Engineer: A leucine on one of the target's helices sits at the heart of this site. The target is the small ribosomal subunit protein uS8c, and the binder is a nanobody.

Target sequence: MTTIDTISDVITRIRNANILKLDRVELINTKVAIGICHILKDRGFINSFGEFLNSSDRMSNRRFIQKYIIVNLKYKGERRSPCIKELRRISKPGRRVYVGYKNLHKTKGGIELFVLSTSKGLITDYTAREKGIGGELLFSIC

Starting nanobody: DVQLQESGGGLVQAGGSLRLSCAASGSILSFNVLGWWRQAPGKEREFVARIENGTKIILADSVKGRFTISIDSAENTLALQMNRLKPEDTAVYYCFATGAGLYWGQGTQVTVSS

Structure prediction before any mutation:
């Protein structure tokens, strides 16, 4: 399948970059990817991110002139342990998972964070509970 | 799926040189990051070298000044030139390629005798 689930693509690129202990990872610049990066930054899972254009001017190949996101990945300690331990896709194309705010489970010791797509945009389970809104349960982070 | 195939491993004396190649079934230039990891017996895999976006080279401290990484776009291969080899360089060397996905080769054995 060449069609990309944007959320799964973001998750996969970050997971692979963490496995390789890269300092940064490139993501395809989409509104969803930007929203995810904001949540990751605000919750302390990444150092920073920014939007860029491909700056390879030595090649006139149009494939090198694209919008992208650079995420500066965060590691802890001398062993460079990734701050993002796990990213798990929950709702998928073809099998969507929706949840009401009352059915949001307690975070198990505050370790796992859930990201939802709602009428207010991409938000965490904490924000969804505060605002009393439900939505599509996209993925979890720990 | 992309398949990666390493070649060029073998037995070499300390101080010697060896050149590893990694061939890809698809265009090697389609990947954001290409590189090498290695694993010595009983140890965790460790980073050796990588090329980011075809131009930015990063080497592990333990191999700086001895190893050179490059892309041969005409042959569609990634290369690792290893000079002044030490017994500590003995390991299985794996090439990797990543972008949308992450792909590993099966590995090639490098043994450096003293």
């Amino acid at each position: 399948m060449t069609t990309i689930d944007t959320i799964s693509d973001v998750i996969t690129r970050i997971r692979n970059a963490n496995i390789l202990k890269l300092d940064r990872v490139e993501l395809i610049n989409t509104k969803v990817a930007i929203g995810i990066c904001h949540i990751l930054k605000d919750r302390g899972f990444i150092n920073s991110f920014g939007e860029f254009l491909n700056s390879s001017d030595r090649m006139s190949n149009r494939r090198f002139i694209q919008k992208y996101i650079i995420v500066n990945l965060k590691y802890k300690g001398e062993r460079r342990s990734p701050c993002i331990k796990e990213l798990r896709r929950i709702s998928k194309p073809g099998r969507r998972v929706y949840v009401g705010y009352k059915n949001l489970h307690k975070t198990k010791g505050g370790i796992e964070l859930f990201v939802l797509s709602t009428s207010k945009g991409l938000i965490t389970d904490y924000t969804a509970r505060e605002k009393g809104i439900g939505g599509e349960l996209l993925f979890s982070i720990c | 799926d992309v398949q990666l195939q390493e070649s060029g491993g073998g037995l070499v004396q300390a101080g010697g040189s060896l050149r590893l190649s990694c061939a890809a079934s698809g265009s090697i230039l389609s990947f954001n990051v290409l590189g090498w990891w290695r694993q010595a017996p009983g140890k965790e895999r460790e980073f050796v070298a990588r090329i980011e976006n075809g131009t930015k080279i990063i080497l592990a401290d333990s191999v700086k000044g001895r190893f050179t990484i490059s892309i041969d776009s005409a042959e569609n291969t990634l290369a690792l030139q290893m000079n002044r080899l030490k017994p500590e360089d003995t390991a299985v060397y794996y090439c990797f390629a990543t972008g949308a996905g992450l792909y590993w080769g099966q590995g090639t054995q490098v043994t450096v005798s003293s």

How do they meet?

Analyst: Nothing here is measured in a lab: structures and outcomes alike are computed. Numbering runs sequentially along each chain. That leucine, target L20, is surrounded by the binder's framework residues W37 and W104 and its CDR3 residues F96, T98 and L102. Binder V33 in CDR1 and R50 in CDR2 rest against L22 on a neighboring target loop.

Engineer: What does F96L/L102N do in CDR3?

Analyst: It is computed to be strongly unfavorable, with no reliable pose. Both original side chains lie against target L20, and L102 also meets target N16. Shrinking one and making the other polar probably weakens the leucine's nonpolar cover. The starting sequence remains the working design.

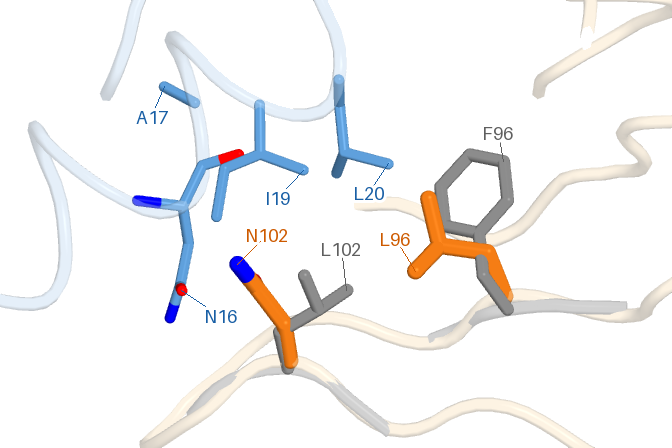
F96L/L102N near target N16 and L20, with old side chains in gray, new ones in orange and target residues in blue. Dashes in these pictures mark polar contacts in a single prediction; only those that persist from model to model count as bonds in the text.

Engineer: And F96N/T98G, in the same loop?

Analyst: That pair is also computed to be very unfavorable, and the binder finds no convincing placement. An amide replaces the ring beside target L20, while glycine removes the threonine side chain there, plausibly leaving the leucine poorly enclosed.

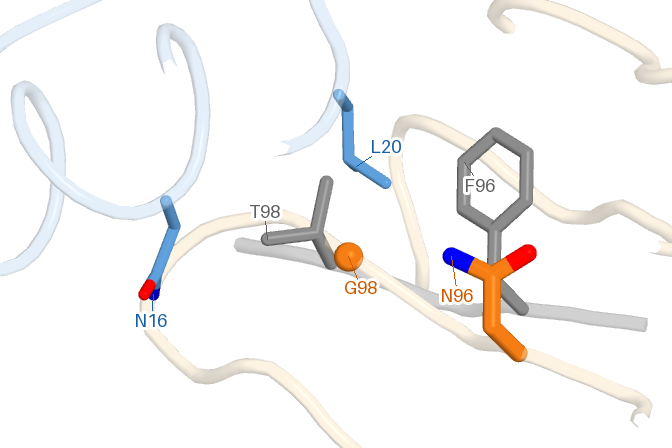
F96N/T98G beside target N16 and L20.

Engineer: What about R50V/G101H, in CDR2 and CDR3?

Analyst: The computed effect is sharply unfavorable, leaving the pose uncertain. Arginine's long hydrocarbon stem can cover a leucine, and valine may not reach target L22 as R50 does. Histidine also adds bulk where G101 only grazes target N16. Either could be responsible.

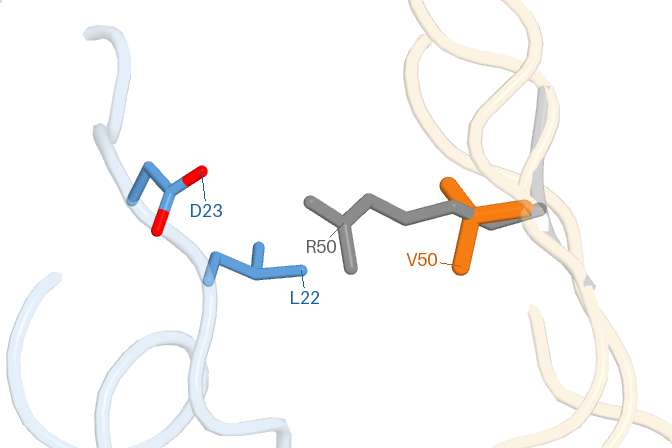
R50V with target L22 and D23.

Engineer: How does E52W/N53D fare in CDR2?

Analyst: It is computed to be heavily unfavorable, with no dependable pose. Binder E52 only skims target R24, and N53 skims target E26, so lost contacts explain little. The substitutions might hurt by removing an acid near the arginine and adding one near the glutamate.

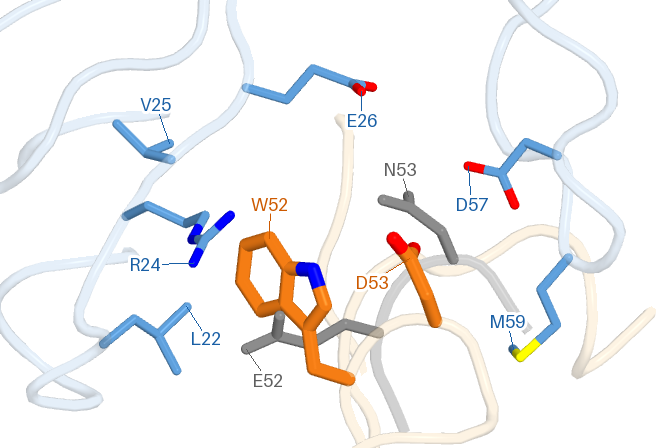
E52W/N53D near target R24 and E26.

Engineer: Next is N32L/T98N, in CDR1 and CDR3.

Analyst: This is computed to be favorable, and becomes the working design. Binder N32 has a hydrogen bond to target E26; L32 instead rests against E26 and R58, perhaps using the nonpolar stems of those charged residues. N98 keeps threonine's contact with target L20. Neither substitution can be credited alone.

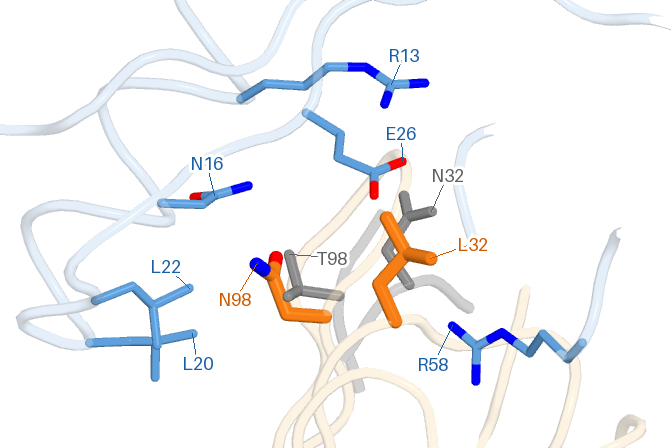
N32L/T98N among target L20, E26 and R58.

Engineer: What happens with L32I/N98S at those same positions?

Analyst: The pair is computed to be markedly unfavorable, and no trustworthy pose emerges. Isoleucine branches closer to the backbone than leucine and may fit less well against target E26 and R58. Serine is shorter than asparagine and may fall short of target L20.

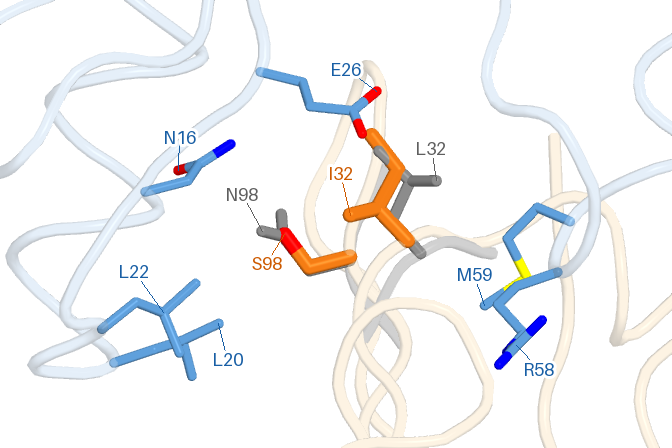
L32I/N98S with target L20, E26 and R58.

Engineer: And S30N/F96R, again in CDR1 and CDR3?

Analyst: Strongly unfavorable is the computed result, without a settled pose. Binder S30 only brushes target R58, whereas F96 sits against target L20. I suspect the charge introduced beside that leucine, though the round does not isolate it.

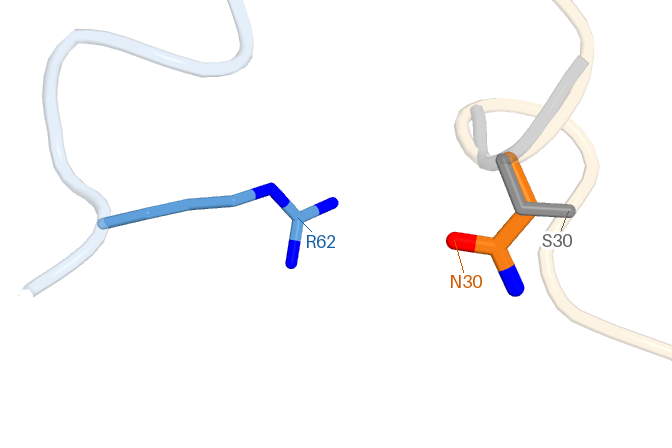
S30N near target R62.

Engineer: How about L32I/A100G?

Analyst: It is computed to be very unfavorable, although a pose remains. Binder I32 keeps the contact with target E26 but loses R58. In CDR3, A100 lightly touches target T12, R13 and N16, while G100 grazes D9 and R13. The lost contact may matter, as may the flexibility glycine adds.

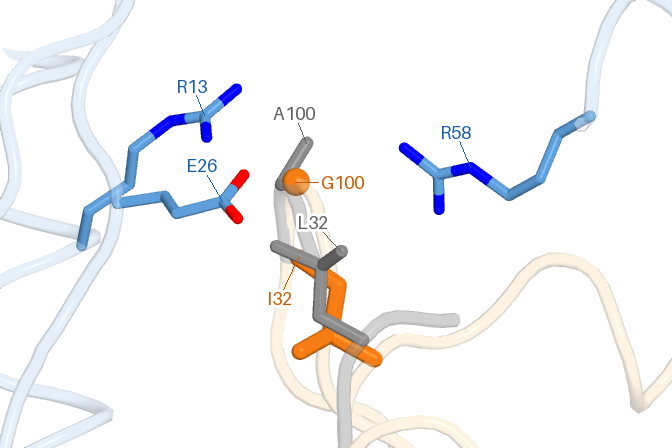
L32I/A100G with target R13, E26 and R58.

Engineer: What comes of V33F/L102Y?

Analyst: The computed change is severely unfavorable, with no credible placement. Binder V33 already meets target L22, and L102 fits against target N16 and L20. Aromatic rings offer more surface, but they need room that these positions may lack.

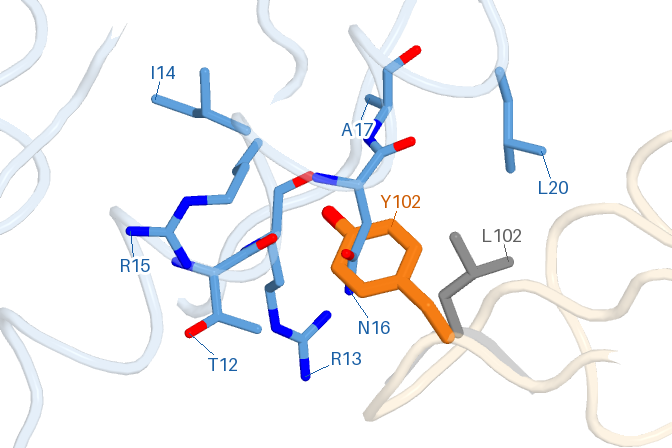
L102Y beside target N16, A17 and L20.

Engineer: What does L32E/G101N do?

Analyst: It is computed to be favorable, so both substitutions enter the working design. Where binder L32 leans on target E26 and R58, E32 forms a salt bridge with target R13. It still touches E26, and the bridge may outweigh having like charges so close. N101 only skims target T12 and N16, much as glycine skims N16, but its share is unresolved.

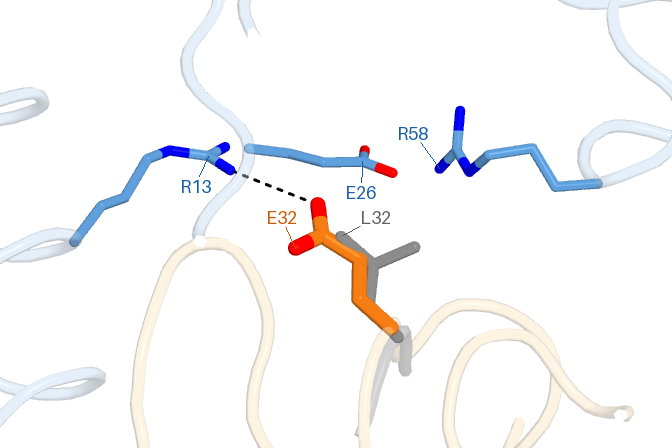
L32E among target R13, E26 and R58.

Engineer: And N101T/L102N in CDR3?

Analyst: That is computed to be strongly unfavorable, and the pose becomes unreliable. Binder N101 has only glancing contacts, while L102 covers target N16 and L20. L102N now appears in separate unfavorable pairs, suggesting that this position needs its nonpolar side chain.

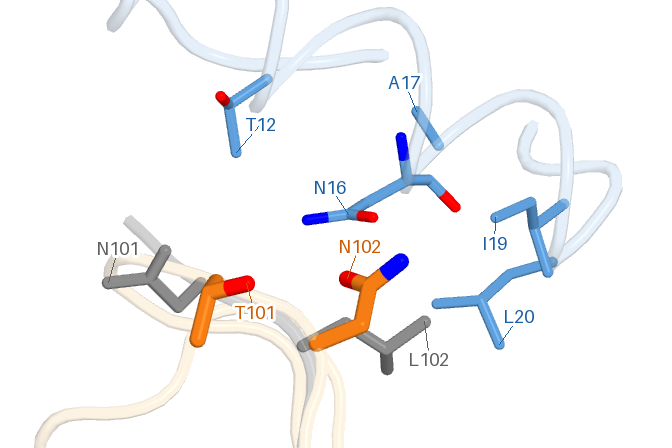
N101T/L102N near target T12, N16 and L20.

Engineer: What about V33N/R50A?

Analyst: Here the computed outcome is highly unfavorable, with no clear binding arrangement. Both original residues lie against target L22. Making one polar and cutting the other to a methyl group probably strips away much of that leucine's cover.

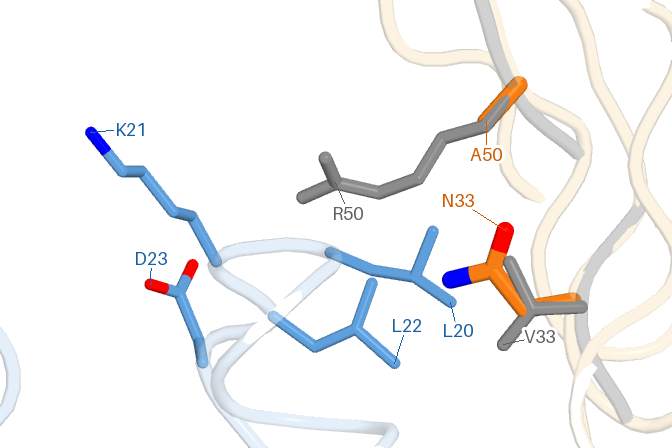
V33N/R50A beside target L22.

Engineer: How does F96K/N98D turn out?

Analyst: It is computed to be sharply unfavorable, again lacking a dependable pose. Both positions contact target L20 in the working design. Charged groups are costly to pull out of water, and a leucine offers them nothing to pair with.

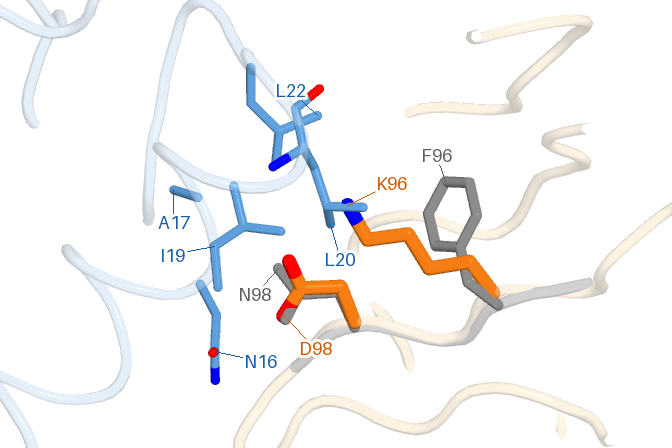
F96K/N98D near target L20 and L22.

Engineer: And G99Y/A100F, further along CDR3?

Analyst: The pair is computed to be very unfavorable. Binder Y99 only grazes target R13, as glycine does, while F100 turns alanine's light touch into firm contact with target R13 and I28. However, binder E32 loses both its salt bridge to R13 and its contact with E26. The added bulk seems to disrupt more than it supplies.

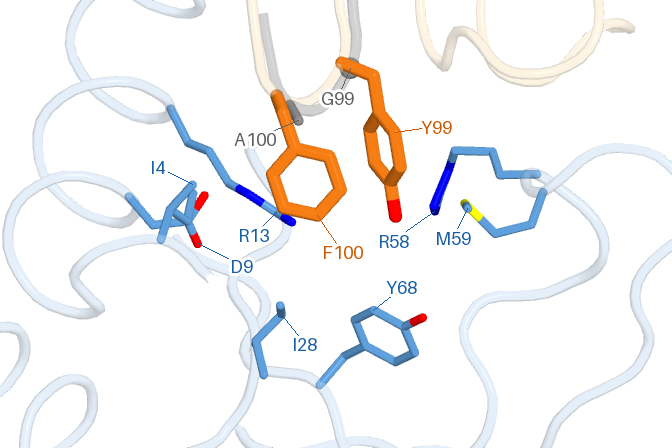
G99Y/A100F with target R13 and I28.

Engineer: What is the effect of F96E/N101D?

Analyst: It is computed to be heavily unfavorable, and the binder adopts a different pose. Unlike F96 on target L20, E96 has no consistent partner. D101 trades asparagine's glancing contacts with target T12 and N16 for a hydrogen bond to target N103. That bond belongs to the altered arrangement and evidently does not compensate.

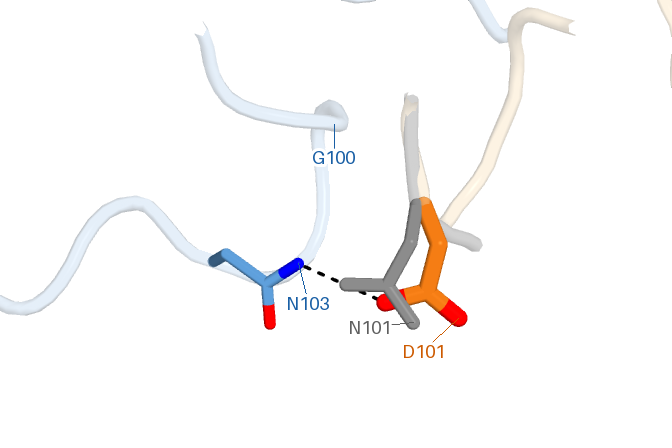
N101D near target G100 and N103.

Engineer: What about E32N/N98Y?

Analyst: This is computed to be about neutral, so the working design stays. Binder N32 gives up the salt bridge to target R13 and hydrogen bonds to E26, as binder N53 now does too. Where N98 meets target L20, Y98 lies against R13, N16, A17, L20 and L22 and hydrogen bonds to the R13 backbone. These gains may offset the lost bridge.

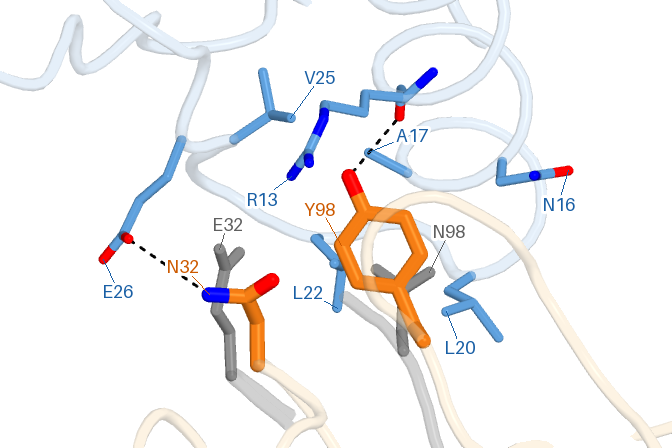
E32N/N98Y with target R13, L20, L22 and E26.

Engineer: Which design comes out best overall?

Analyst: The one carrying N32E/T98N/G101N, computed to be far more favorable than the start, with a confidently predicted interface. Its N53 also rests against target R58 and hydrogen bonds to it.

Final nanobody: DVQLQESGGGLVQAGGSLRLSCAASGSILSFEVLGWWRQAPGKEREFVARIENGTKIILADSVKGRFTISIDSAENTLALQMNRLKPEDTAVYYCFANGANLYWGQGTQVTVSS

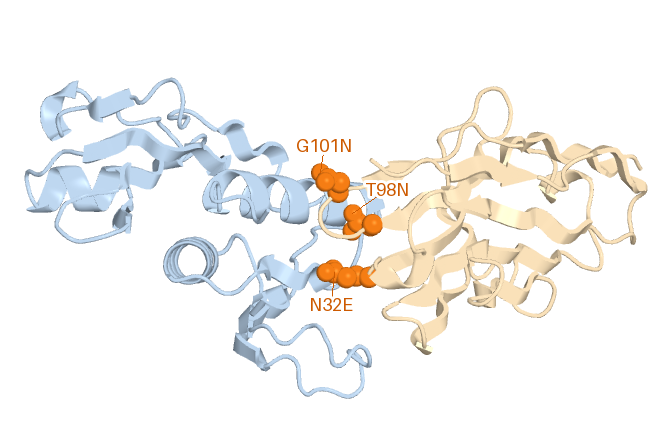
The whole final complex, with the target in pale blue, the binder in pale orange and side chains that differ from the start as orange spheres.

Engineer: So what does this target want from a binder?

Analyst: Since every round pairs substitutions, single-position preferences are inferences. The predictions favor a largely nonpolar enclosure for target L20, built from binder W37, F96, L102 and W104, with V33 and the long R50 side chain covering target L22. Position 98 suits an uncharged residue that reaches L20, such as asparagine, or tyrosine when paired with N32. At the polar edge, they favor binder E32 pairing with target R13, and N53 meeting target R58.

They disfavor the pairs that replace F96, especially with a charge, or change V33, R50 or L102. Also best avoided are isoleucine at 32, tryptophan at 52 with aspartate at 53, and aromatic rings at both 99 and 100, whose new contacts come at the expense of the predicted salt bridge.